# Mutating a minibinder against a DUF86 domain-containing protein

The target was a DUF86 domain-containing protein from Phenylobacterium sp.

Target sequence: MTERDRSLLEDMRAFARDAVEFLGERDAADLLADKRTQYAVIRAVELVGEAASKVSADTRTSAPDLPWREAIGTRNILIHAYHELDLRLVVATVREHLPPLILRLNALLGDEPT

Starting binder sequence: SDEALKEFFAMVVKVFKEAKEKGFDDAEIEKKFDELMENMKKALSSEGLPEEEEKKEMAELEREGEEAKKELEEALAQ

A model of the two together, with the target as the first chain:
């Protein structure tokens, strides 16, 4: 694993943690009513996918347990994520998929603090 | 890989079933699912994977997405 790929993995973890923190206990209706928080959460999720998309194929192949397609694909779900259905997917993604992603990234990175 | 993708689509189906229960229109839900699939396929094709690996990953994405869409359509018909 290159130093660049390691830095990208650390970015993925940091952005995923940001998304979880920014969302807090809010639901989709809360995000619909609070555009500042909505944009912060969406951008953090987009940054996870953007960082994942830049990780080399060699590193992705060596870490097949990470959900690469899901991480990269969530970036594209969120283009124009202003519809309540989009926000419901955002909330579910942050709550159901990012915490397991963070745990897998901890294991891959040797559980280094950020 | 295949398990992570199944879990992702299970989440999508659950979210859209809940939206149906909240009164969202079936056509709107189906359109959003199709947009999700298109966006995921675009993301996959832009990853720069070796051609053979991309083909394998695309087939898996399409298979799991079709299964999820069938489950969703059955739920919407109820």

All structures were generated by computer, and all effects on binding were predicted from them rather than measured.

## Ala4→Asn + Phe24→Ile

After Ala4→Asn + Phe24→Ile, the binder showed a predicted gain in affinity over the starting design, the first reference. In helix 1, Ala4 had only grazed the target. Asparagine's amide hydrogen-bonded to target Arg104 and the backbone of the target's loop residues Asp65 and Leu66, while packing on Pro67. In the following binder loop, Ile24 still met target Glu84 and Leu85 but left His83. The hydrogen bonds plausibly helped, although neither mutation was tested alone. This mutant became the reference.

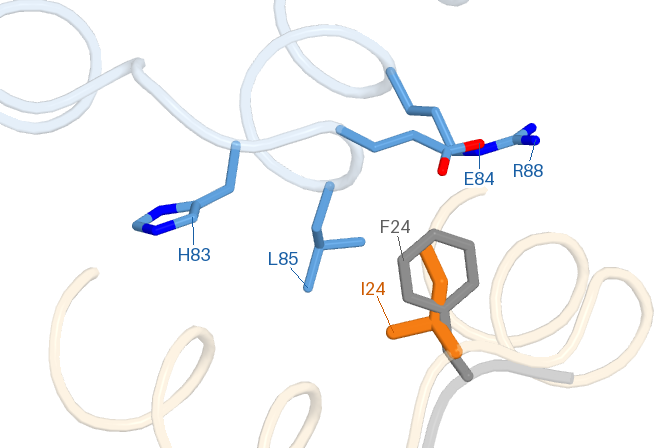
Phe24→Ile beside target His83, Glu84, Leu85 and Arg88, with the old side chain gray, the new one orange and target residues blue. Here and below, any dashes link polar atoms that lie close in one sampled model; the description keeps to bonds found in a majority of the models.

## Asn4→Arg + Leu5→Asn

Asn4→Arg + Leu5→Asn was expected to weaken binding greatly. Arg4 lay against target Pro67 and Glu70 without asparagine's hydrogen bonds, while Asn5 lost leucine's packing and backbone hydrogen bond with Glu70. Arginine was perhaps too long to engage the target loop in the same way. Both mutations were discarded.

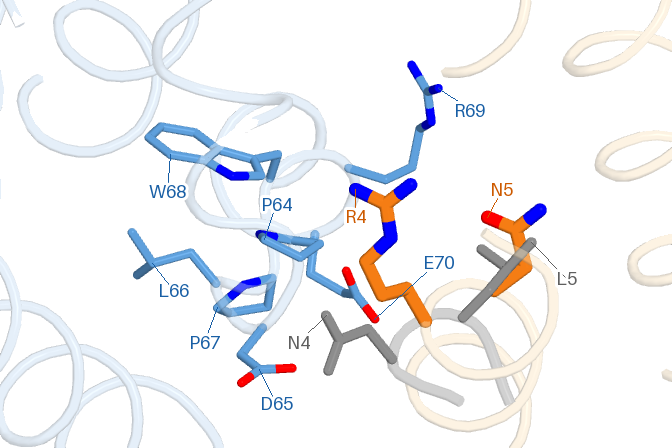
Asn4→Arg + Leu5→Asn beside target residues Pro64 through Glu70.

## Ser1→Lys + Phe8→Ala + Leu61→Ile

Against the reference, Ser1→Lys + Phe8→Ala + Leu61→Ile was predicted to make a much poorer binder. Binder positions 1 and 61 were peripheral, but Phe8 had rested on target Glu70, which alanine scarcely reached. Asn4 also lost its hydrogen bonds to target Asp65 and Arg104, so removing the ring may have loosened this end of helix 1. The reference stood.

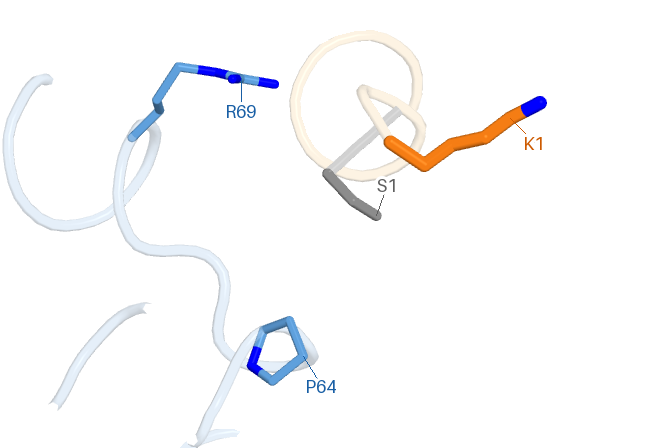
Ser1→Lys near target Pro64 and Arg69.

## Phe16→Met + Ala19→Tyr

In predicted binding, Phe16→Met + Ala19→Tyr fell far short of the reference. Further along helix 1, Phe16 had covered target Leu85 and Leu89, while Ala19 sat near Leu85 and Arg88. The mutant could not be placed reliably, so lost hydrophobic packing and crowding by tyrosine remained conjectures. It was dropped.

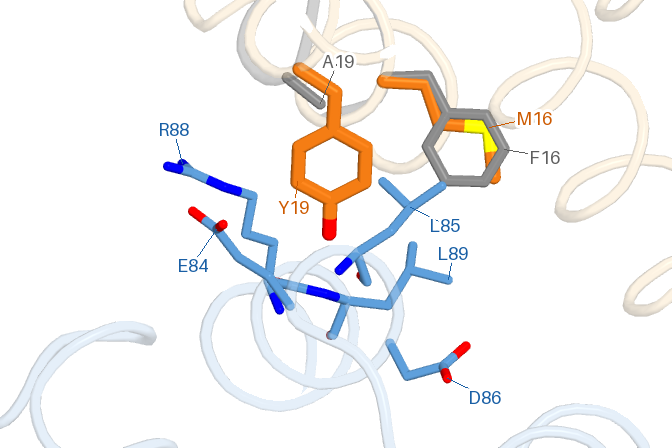
Phe16→Met + Ala19→Tyr overlaid on the reference pose, near target Leu85, Arg88 and Leu89.

## Asn4→Ala + Glu47→Gln

With Asn4→Ala + Glu47→Gln, modelled association was strongly disfavored relative to the reference. Alanine's methyl group could not replace the hydrogen-bonding amide of Asn4. In helix 2, neutral Gln47 hydrogen-bonded to target Arg60 where glutamate had formed a salt bridge. Either loss could have mattered, and neither mutation was kept.

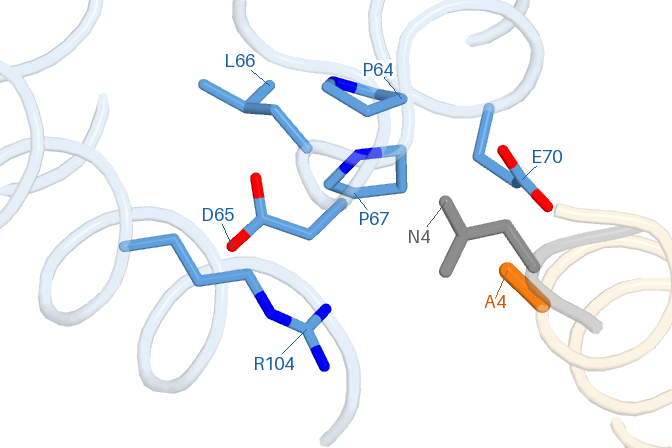
Asn4→Ala near target Asp65, Leu66, Pro67 and Arg104.

## Asn4→Tyr + Phe8→Leu + Ala19→Ile

After Asn4→Tyr + Phe8→Leu + Ala19→Ile, the binder showed a large predicted loss in affinity. The mutations replaced the amide that held the target loop, the ring on target Glu70 and a small side chain near target Arg88. No dependable pose emerged to show which mattered, and the reference was retained.

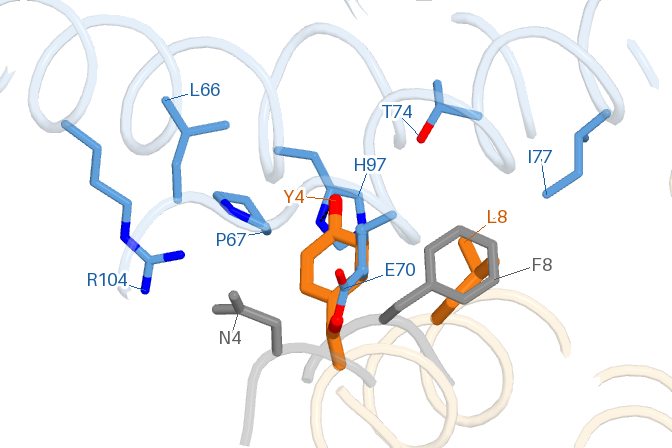
Asn4→Tyr + Phe8→Leu near target Leu66, Pro67, Glu70 and His97.

## Asn39→Gly + Met40→Gln

Asn39→Gly + Met40→Gln was expected to improve binding. In helix 2, Asn39 and Met40 had packed against target Asn76 and Gly73, respectively, whereas their replacements made only glancing contact. Elsewhere, binder Lys32 and Leu36 reached target Leu89, and binder Glu47 switched its salt bridge from target Arg60 to Arg69. Lighter local contact may have let the helix settle more favorably. This mutant became the reference.

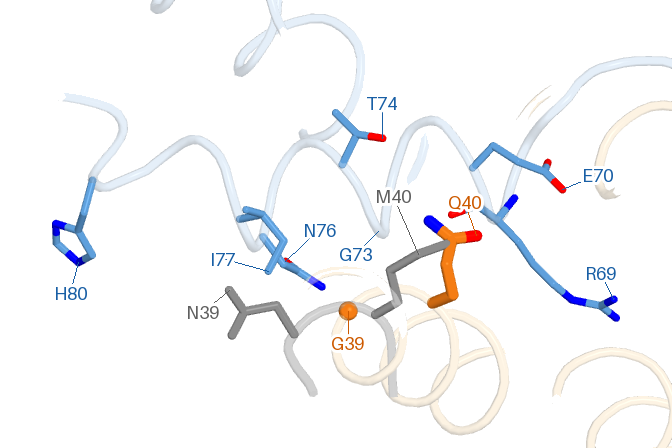
Asn39→Gly + Met40→Gln near target Gly73, Thr74 and Asn76.

## Asn4→Tyr + Gly39→Leu

Against the new reference, Asn4→Tyr + Gly39→Leu was predicted to give a far poorer binder. Tyr4 traded asparagine's hydrogen bonds for packing on target Arg69 and Glu70, and Leu39 met target Asn76 and Ile79. The binder shifted, and its Leu5 and Phe8 lost their interactions with target Glu70. The added bulk seemed to displace useful contacts, and the pair was discarded.

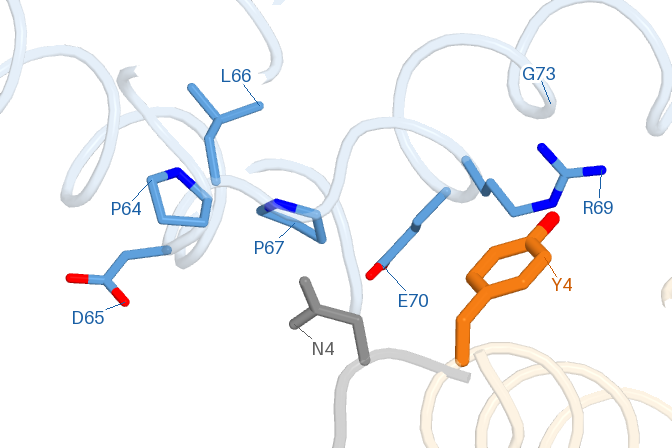
Asn4→Tyr near target Pro67, Arg69 and Glu70.

## Phe16→Ile + Leu44→Glu + Leu49→Asp

The computed binding of Phe16→Ile + Leu44→Glu + Leu49→Asp greatly underperformed the reference. Phe16 had contacted target Leu85 and Leu89, while Leu44 in helix 2 leaned on target Arg69 and loop residue Leu49 brushed it. Acidic side chains might seem suited to that arginine, but no trustworthy pose was obtained, leaving the cause unresolved. None was carried forward.

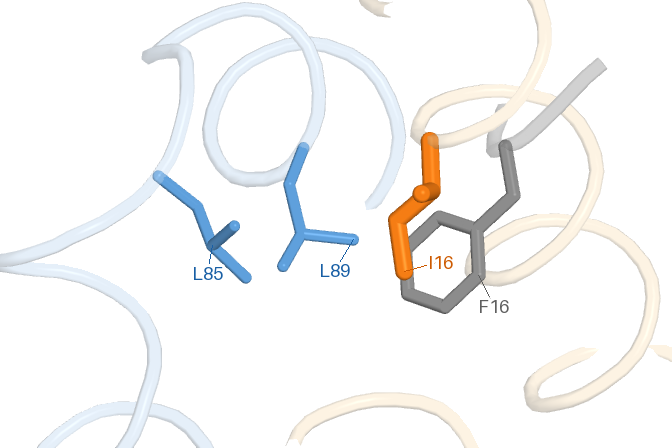
Phe16→Ile beside target Leu85 and Leu89.

## Met11→Leu + Ala19→Tyr + Ala43→Gly

For the binder carrying Met11→Leu + Ala19→Tyr + Ala43→Gly, predicted association was heavily disfavored. Met11 had packed against target Ala92 and His97, and Ala43 against target Arg69 and Ile72. As with both earlier mutants that enlarged Ala19, the pose was uncertain. This suggested limited room there, although other mutations were always present. The reference stood.

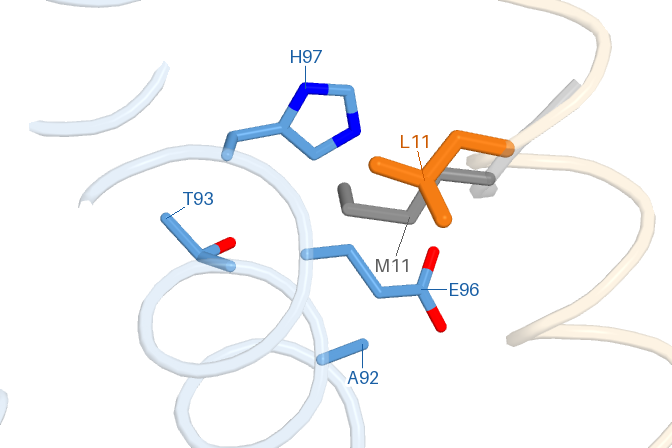
Met11→Leu overlaid on the reference pose, near target Ala92, Thr93, Glu96 and His97.

## Ile24→Phe + Lys32→Arg

After Ile24→Phe + Lys32→Arg, predicted affinity fell far below that of the reference. Phe24 touched the same target residues as isoleucine, and Arg32 preserved the salt bridge to target Asp86. However, binder positions 32 and 36 both lost contact with target Leu89, a possible cost of fitting arginine's broader tip. Both mutations were dropped.

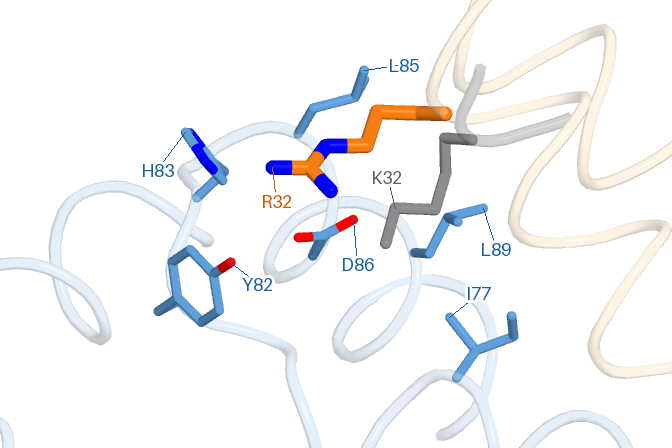
Lys32→Arg near target Leu85, Asp86 and Leu89.

## Val12→Phe + Phe16→Tyr

Val12→Phe + Phe16→Tyr was expected to weaken binding sharply. Phe12 reached target Ile77 and Leu89 where valine had made little contact, and Tyr16 stayed on target Leu85 and Leu89. Yet binder Lys32 and Leu36 left target Leu89, and binder Ile24 left target Glu84. A bulkier helix 1 may have held helix 2 away. The reference was retained.

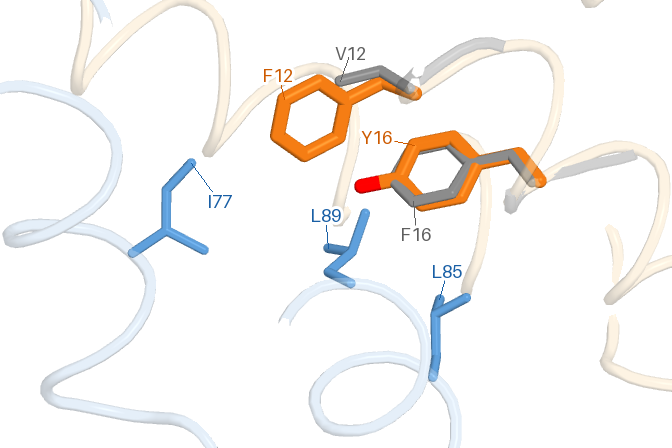
Val12→Phe + Phe16→Tyr beside target Ile77, Leu85 and Leu89.

## Asn4→Tyr + Gly39→Asn + Lys42→Glu

Asn4→Tyr + Gly39→Asn + Lys42→Glu was predicted to leave a much poorer binder than the reference. Tyr4 rested on target Arg69, again without the loop hydrogen bonds. Asn39 bonded to the backbone of target Asn76, but helix 2 lost its packing on target Leu89. Glu42 made no lasting contact. The losses apparently outweighed the new bond, and the mutant was discarded.

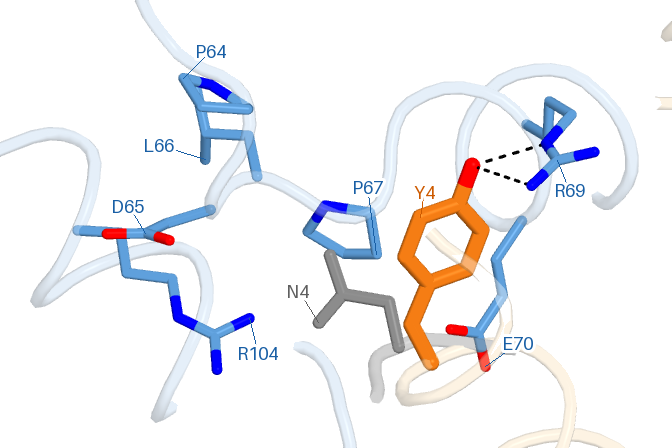
Asn4→Tyr near target Asp65, Leu66, Arg69 and Arg104.

## Asn4→Ile + Phe16→Val

In modelled binding, Asn4→Ile + Phe16→Val underperformed the reference. Ile4 packed along the target loop from Asp65 to Pro67 without hydrogen bonding, while the shorter Val16 lost target Leu85 and Leu89. Staying against the loop may explain why the decline was milder than in other mutants replacing Asn4. Neither mutation was kept.

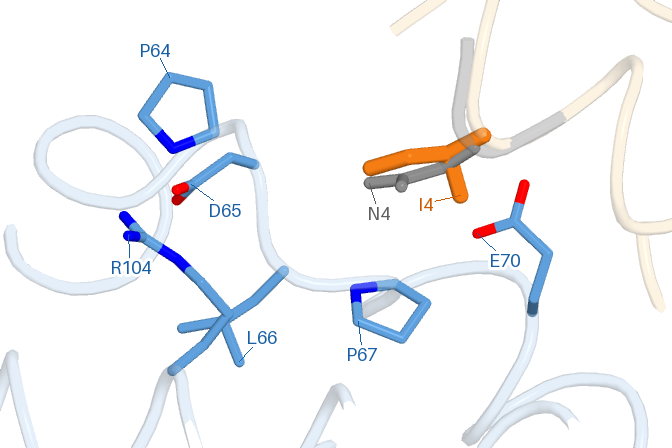
Asn4→Ile near target Asp65, Leu66, Pro67 and Glu70.

## Asp2→Leu + Lys14→Arg + Lys22→Asp

With Asp2→Leu + Lys14→Arg + Lys22→Asp, predicted association was favored over the reference. In helix 1, Lys22 had lain against target Arg88, another positive residue, and aspartate made this contact a salt bridge. Binder Ala19 and Ile24 also gained packing on that arginine. Arg14 preserved the bridge to target Glu96, and position 2 stayed off the interface. The charge reversal was thus the likeliest contributor, though it was not isolated. All three entered the reference.

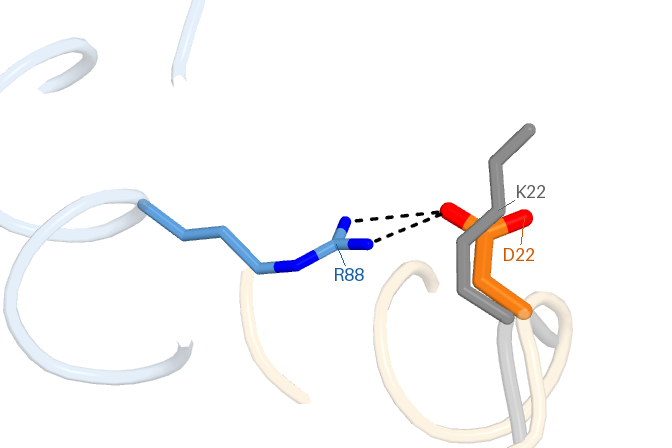
Lys22→Asp beside target Arg88.

## Glu28→Lys + Lys42→Glu

After Glu28→Lys + Lys42→Glu, the binder showed a predicted gain in affinity over the reference. In helix 2, Lys28 only skimmed target Leu85, while Glu42 packed against target Asn76, which lysine had hardly touched. These modest changes did not clearly explain the gain. Both were kept, suggesting that the earlier mutant containing Lys42→Glu had suffered from its other mutations.

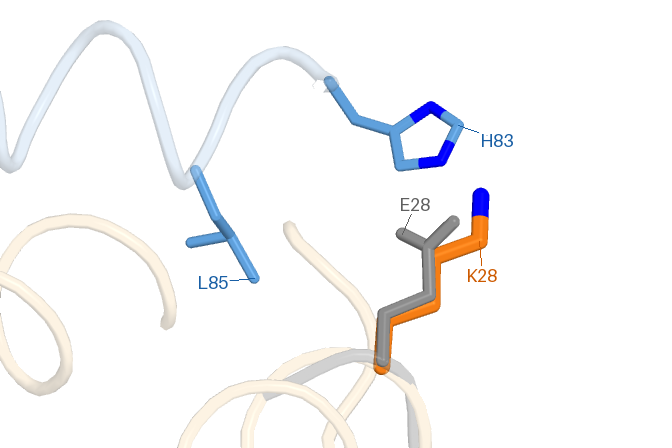
Glu28→Lys near target His83 and Leu85.

## What the target wanted from a binder

The last mutant was the best overall, with a confidently modelled interface and far better predicted binding than the start. It carried Asp2→Leu + Ala4→Asn + Lys14→Arg + Lys22→Asp + Phe24→Ile + Glu28→Lys + Asn39→Gly + Met40→Gln + Lys42→Glu.

Final binder sequence: SLENLKEFFAMVVRVFKEAKEDGIDDAKIEKKFDELMEGQKEALSSEGLPEEEEKKEMAELEREGEEAKKELEEALAQ

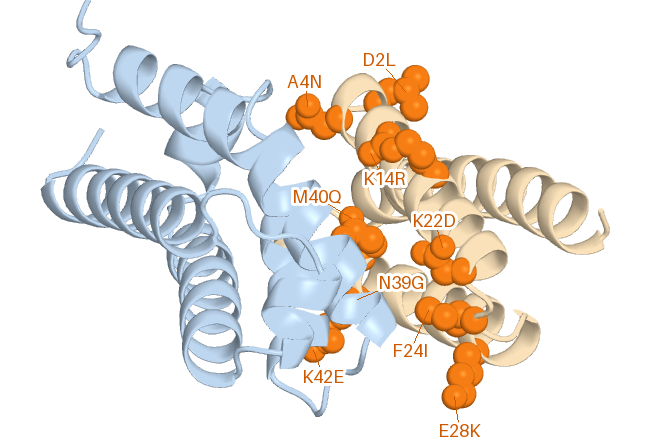
The final complex, with the target pale blue, the binder pale orange and side chains that differ from the start as orange spheres.

The predictions favored a compact amide at binder position 4 to hydrogen-bond with the backbone of target Asp65 and Leu66. Hydrophobic side chains carried much of the remaining interface: Phe8 on target Glu70, Met11 on target Ala92 and His97, and Phe16, Ile24 and Leu36 around target Leu85 and Leu89. The favored charges were complementary, with binder Arg14, Asp22, Lys32 and Glu47 facing target Glu96, Arg88, Asp86 and Arg69, respectively. Small residues were preferred at binder positions 19 and 39.

The predictions disfavored mutants that replaced Asn4, Phe8 or Phe16, or that added bulk at the expense of helix 2's contact with target Leu89. Because mutations always came in groups, each of these preferences remained an inference.